Student: How can a nanobody grip a surface that mixes greasy side chains with acidic and polar ones? The target is a SpoVT-AbrB domain-containing protein from the DPANN group.

Target: MSYESLESLECLLAISDDKGRVVIPSNIRKPLDIVSGSFVELTYLKVENRNEQAQLLPLKESNHLDTQGRFQTSSNTRKYLGLKKGAYFVAVVKKYV

Starting nanobody: QVQLQESGGGLVQPGGSLRLSCSASGSISGLYGSGWYRQALGKQRELVANIANLLPPVYIDSVKGRFTISRDNAKNMVYLQMNSLKPEDTAVYFCNAQALGREDPSGEIDYWGQGTQVTVSS

Predicted starting complex, target first:
Amino acid sequence: MSYESLESLECLLAISDDKGRVVIPSNIRKPLDIVSGSFVELTYLKVENRNEQAQLLPLKESNHLDTQGRFQTSSNTRKYLGLKKGAYFVAVVKKYV
Amino acid sequence: QVQLQESGGGLVQPGGSLRLSCSASGSISGLYGSGWYRQALGKQRELVANIANLLPPVYIDSVKGRFTISRDNAKNMVYLQMNSLKPEDTAVYFCNAQALGREDPSGEIDYWGQGTQVTVSS
């Protein structure tokens, strides 16, 4: 590679609107070489407040980013994780293709 | 609000070492990840290393084995130990953190420091 990119990053994300879309920040997109239209996978983490530990969930979603660089989460995932507009969550972000 | 301040930059010879520190202050109410980025003269800012809560730290290939990112949660400090420094490592190094500010009305979760200069020359 003529430039350095990572395979994945663990990061904090937020549900940015009522449709359950997530904006991937530029400081995450650039190291992963993510642009609009990129195929992206999120692997969700559960944060346990009592122990201050995060656990990797066997829950993944993949989607193409829209023209504004947003990832559409499914309503089933949001219901399972209790996520609504303004909620924060942790995931591993990975670019494919 | 969360505020980041870098320190530990300076002039060093090739093969030398420096330890960068990043102090996070302000009201922090949530989980965050942290990273170090660098920007050489005339180039775009690039990720160097990132650390979060679950997975092992990640590094770009050019610094693997030479640089180590670490964190002291009790002190809200993030560190970058830089060993075997090369002239190519010369850049302004920026600390980045993802945090929830208790009094940030913008909902911003990404914060940046002002940068600290690292110069590697004989």

Tutor: It has to cover the grease while finding partners for any polar groups it buries. Every structure and binding verdict here comes from computation, not measurement. Numbering runs sequentially along each chain, with no antibody scheme. Each trial is compared with the template, the best design so far.

Student: What does Ala52→Lys do in the nanobody's CDR2?

Tutor: It is predicted to bind much more weakly. Alanine rests against target Glu10, and lysine yields no reliable pose. Opposite charges look attractive, but there is probably too little room.

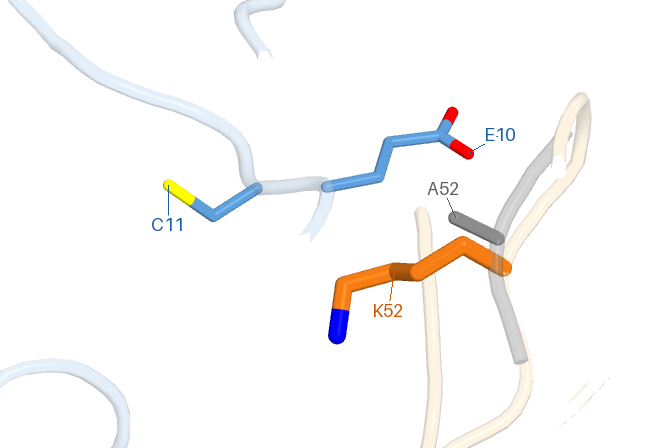
Ala52→Lys beside target Glu10 and Cys11, with the old side chain gray, the new one orange and target residues blue. These views use one predicted model apiece and draw its polar contacts as dashes; the text follows the consensus of the predictions, so the two can differ.

Student: And Asn50→Glu + Asn53→Gly, also in CDR2?

Tutor: Predicted binding is far weaker, with no trustworthy pose. Asn50 lies against target Leu9, and the backbone of Asn53 hydrogen-bonds to target Glu10. An acid near Glu10 or a floppier loop could hurt, but the pair can't be separated.

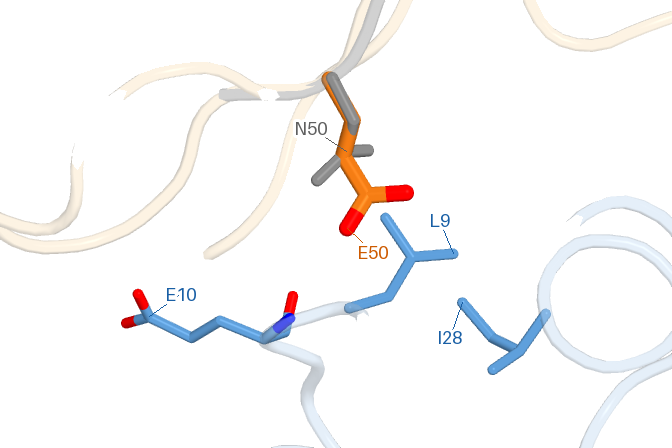
Asn50→Glu, overlaid on the template's pose, with target Leu9, Glu10 and Ile28.

Student: What about Val58→Ala in that loop?

Tutor: It is predicted to bind about as tightly. Valine's contact with target Leu6 nearly disappears, so it seems to contribute little. The template stays.

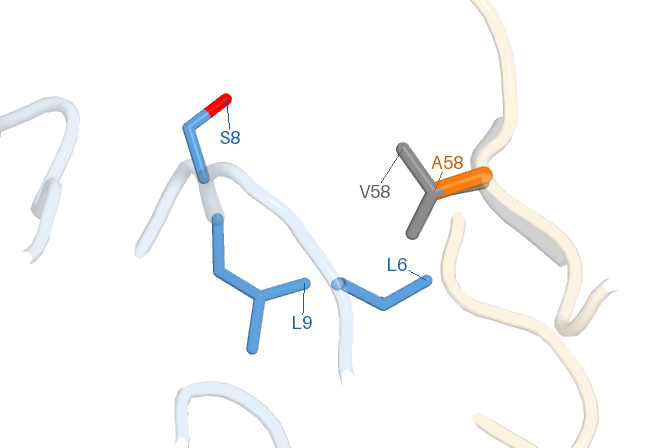
Val58→Ala with target Leu6, Ser8 and Leu9.

Student: Leu54→Gly + Leu100→Val, in CDR2 and CDR3?

Tutor: The pair is predicted to bind much more weakly and can't be placed with confidence. Leu54 covers target Leu45 and Leu56, while Leu100 covers target Leu12 and Tyr88. Lost hydrophobic packing is a plausible cause, at either position.

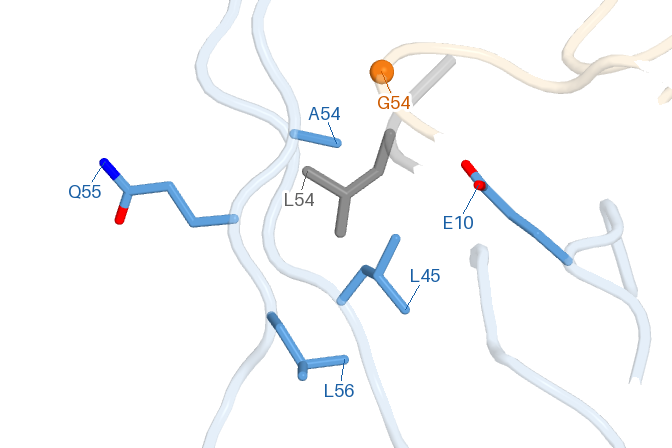
Leu54→Gly, overlaid on the template's pose, with target Glu10, Leu45 and Leu56.

Student: How does Leu100→Gly + Asp110→Ser fare in CDR3?

Tutor: Predicted binding is essentially unchanged, so the template stays. Glycine hardly reaches target Leu12 and Tyr88, while serine keeps aspartate's hydrogen bond to target Asn27. Either Leu100 is dispensable or serine offsets its loss.

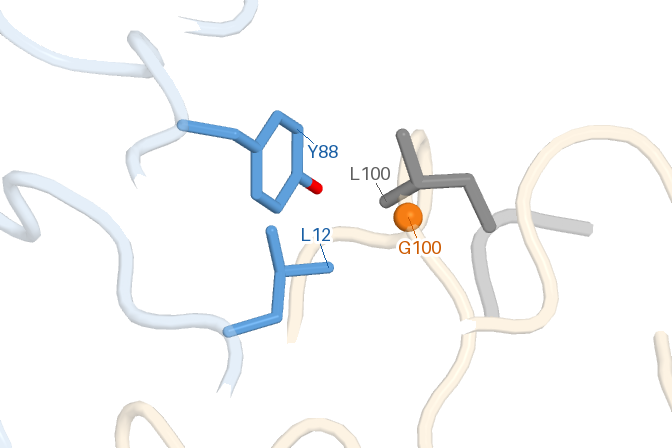
Leu100→Gly with target Leu12 and Tyr88.

Student: Leu54→Asn + Val58→Thr?

Tutor: This one is predicted to bind more weakly. Asn54 adds a hydrogen bond to target Glu10 but loses Leu56, and Thr58 touches target Leu6 and Leu9. The pose shifts, and binder Leu55 leaves target Val92. The extra bond apparently can't repay the lost packing, though neither mutation is isolated.

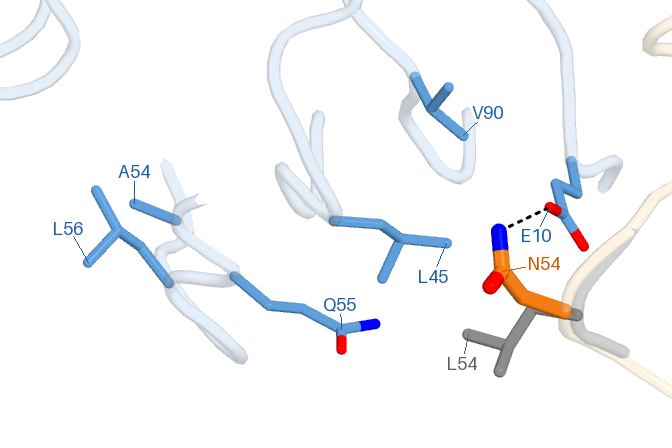
Leu54→Asn with target Glu10, Leu45 and Leu56.

Student: What if CDR3 takes Gln98→Asn?

Tutor: Weaker binding is predicted. Both amides hydrogen-bond to the backbone of target Leu12, but the shorter one no longer packs against Cys11. Reach seems to matter.

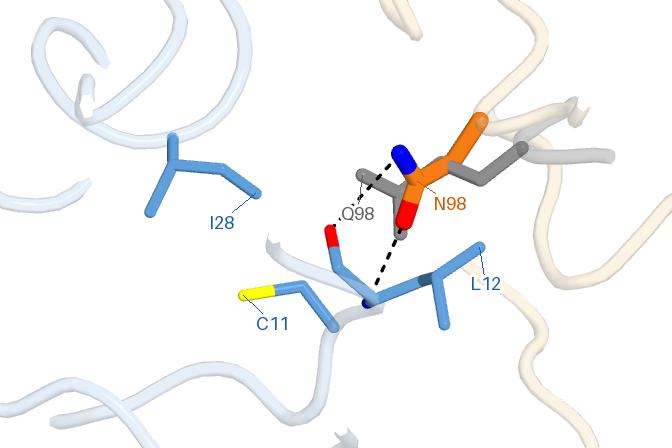
Gln98→Asn with target Cys11, Leu12 and Ile28.

Student: And Val58→Tyr?

Tutor: It is predicted to bind more weakly. Tyrosine still meets target Leu6, but the pose moves and framework Leu47 loses its own contact with Leu6. This ring may disturb more than it adds.

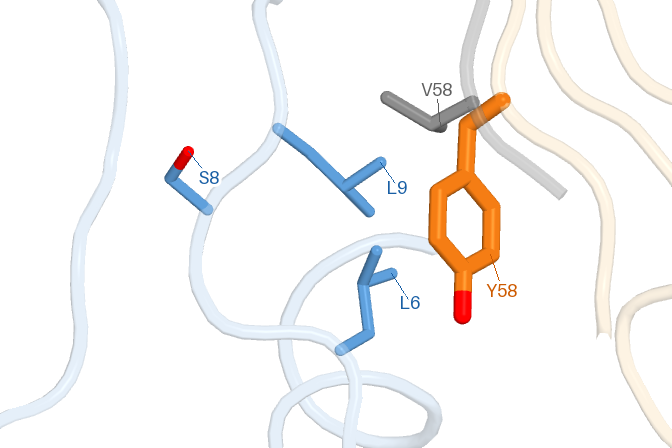
Val58→Tyr with target Leu6, Ser8 and Leu9.

Student: Leu54→Gln?

Tutor: Predicted binding weakens sharply, and no dependable pose emerges. Leucine lies on target Leu45 and Leu56, where a polar amide is probably unwelcome. That fits the glycine and asparagine variants too.

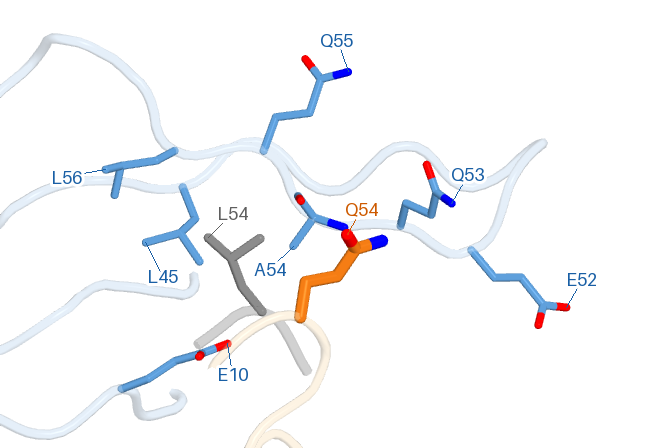
Leu54→Gln, overlaid on the template's pose, with target Glu10, Leu45 and Leu56.

Student: Leu100→Asn?

Tutor: The variant is predicted to bind more weakly. Asparagine loses target Tyr88 and only grazes Leu12. Glycine also gave up that packing, so either the amide is costly or Ser110 compensated there.

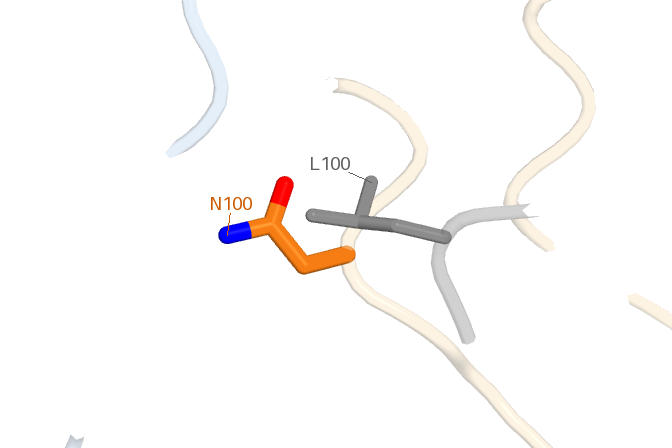
Leu100→Asn, with the template overlaid on the new pose and no target residue close enough to draw.

Student: How about Val58→Asp?

Tutor: Predicted binding is weaker. The pose shifts, and aspartate finds no lasting contact. Since alanine is tolerated, putting a charge near target Leu6 is a likelier problem than losing valine.

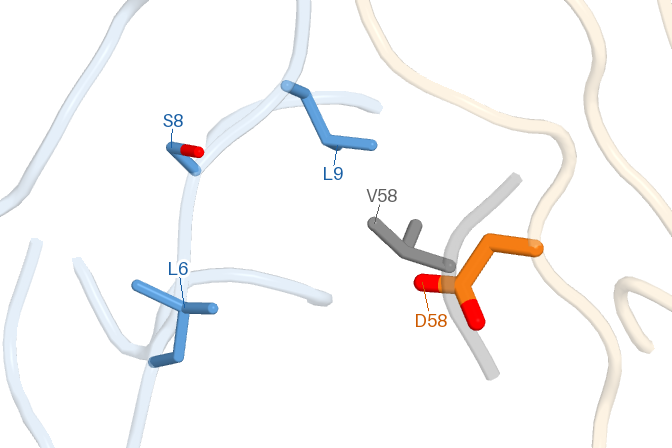
Val58→Asp with target Leu6, Ser8 and Leu9.

Student: And Asp110→Asn?

Tutor: It is predicted to bind more tightly and becomes the template. The hydrogen bond to target Asn27 persists, while binder Leu54 gains contact with target Glu10, and Leu55 with target Leu45. A neutral partner may be cheaper to bury, which would also fit serine compensating earlier.

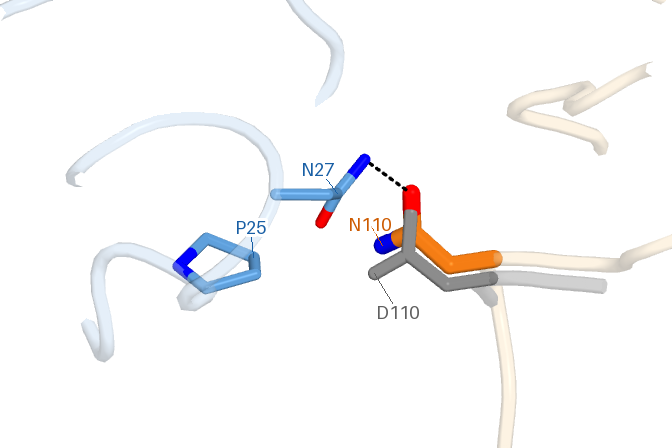
Asp110→Asn with target Pro25 and Asn27.

Student: What does Tyr32→Ile do in CDR1?

Tutor: Much weaker binding is predicted. Isoleucine keeps tyrosine's contact with target Leu12 and adds Val90, but the packing just gained by binder Leu54 and Leu55 disappears. The ring may help position CDR2, although the contacts don't explain so large a drop.

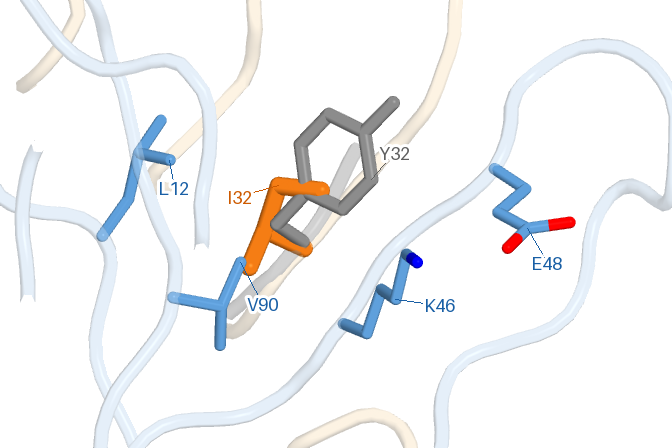
Tyr32→Ile with target Leu12 and Val90.

Student: Leu55→Trp, in CDR2?

Tutor: It is predicted to bind more weakly. Tryptophan keeps the backbone bond to target Glu10 and the packing on Glu10 and Leu45, and adds Val92. Those contacts don't account for the loss.

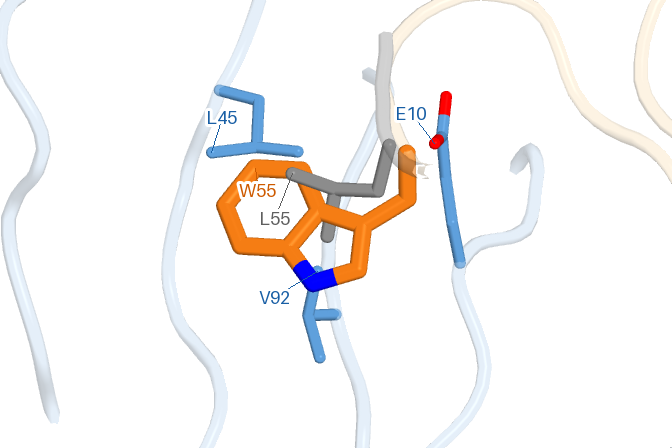
Leu55→Trp with target Glu10, Leu45 and Val92.

Student: What about Asn50→Tyr?

Tutor: Tighter binding is predicted, and it joins Asn110 in the template. Asparagine packs only on target Leu9, whereas tyrosine also reaches Glu10 and Ile28 and hydrogen-bonds to Glu10's backbone. The pose shifts, bringing binder Tyr32 onto target Glu10 and Cys11 while some leucine contacts lapse. A ring with a polar tip seems to suit this mixed surface.

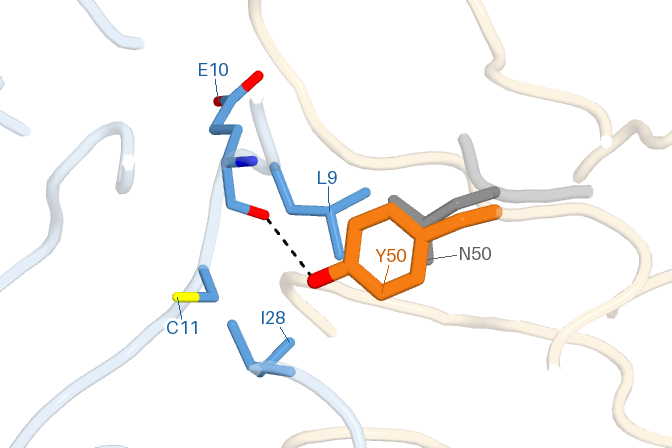
Asn50→Tyr with target Leu9, Glu10, Cys11 and Ile28.

Student: Asn53→Leu + Val58→Trp?

Tutor: Together they are predicted to bind more tightly, and both enter the template. Position 53 keeps its backbone bond to target Glu10 but trades contacts with Glu52 for packing on Val47, Asn51 and Ala54. Position 58 keeps target Leu6 and swaps Leu9 for Tyr3. In the shifted pose, binder Tyr32 moves to target Asn51, and Leu47's backbone bonds to target Tyr3. Either mutation could drive the gain.

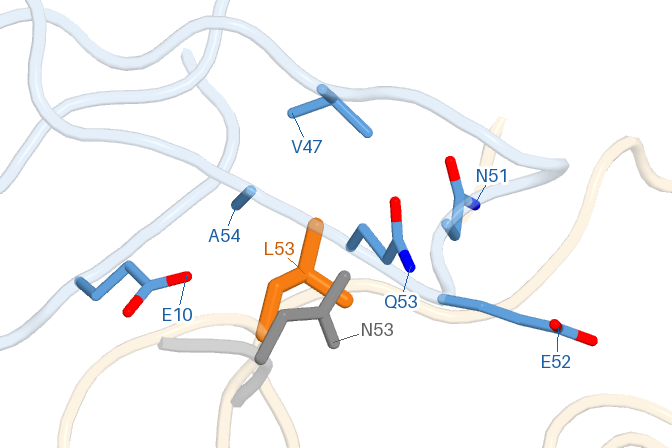
Asn53→Leu with target Glu10, Val47, Asn51 and Ala54.

Student: And Leu53→Gly?

Tutor: That is predicted to bind far more weakly. The backbone bond to target Glu10 survives, but the packing on Val47, Asn51 and Ala54 vanishes. The pose shifts, undoing the new bonds from binder Tyr32 and Leu47. Leucine's side chain appears important, though glycine's flexibility may also hurt.

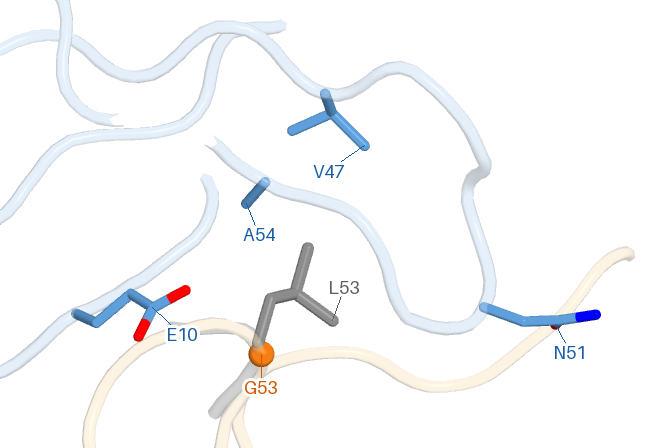
Leu53→Gly with target Glu10, Val47, Asn51 and Ala54.

Student: Which design is best overall?

Tutor: The one carrying Asn50→Tyr + Asn53→Leu + Val58→Trp + Asp110→Asn. It is predicted to bind much more tightly than the start, with a confidently modelled interface.

Final nanobody: QVQLQESGGGLVQPGGSLRLSCSASGSISGLYGSGWYRQALGKQRELVAYIALLLPPWYIDSVKGRFTISRDNAKNMVYLQMNSLKPEDTAVYFCNAQALGREDPSGEINYWGQGTQVTVSS

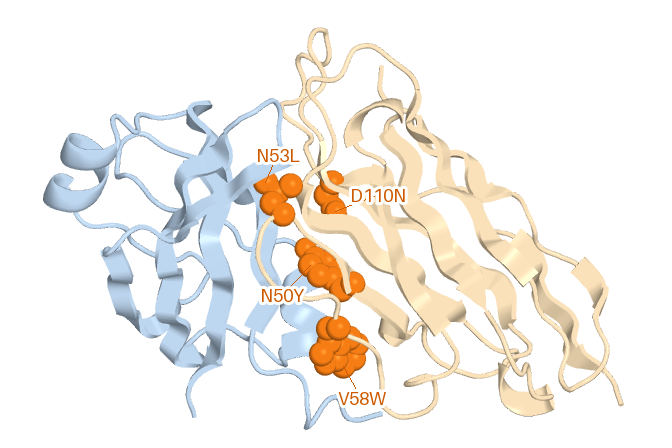
The final complex, with the target pale blue, the binder pale orange and side chains that differ from the start as orange spheres.

Student: So what does this target want from a binder?

Tutor: The predictions favor a CDR2 whose backbone at positions 53 to 55 hydrogen-bonds to target Glu10, with leucines covering the hydrophobic strands around Leu45, Val47, Leu56 and Val92. They favor a small residue at binder position 52 and tyrosines at 32 and 50. In CDR3, they prefer glutamine's reach at 98, a neutral partner for target Asn27 at 110, and leucine over asparagine at 100. Trp58 sits against target Tyr3 and Leu6, but its own benefit is unproven.

They disfavor lysine at 52, glycine at 53, polar side chains at 54, tryptophan at 55, and aspartate or tyrosine at 58. An added contact alone is no guarantee of tighter predicted binding.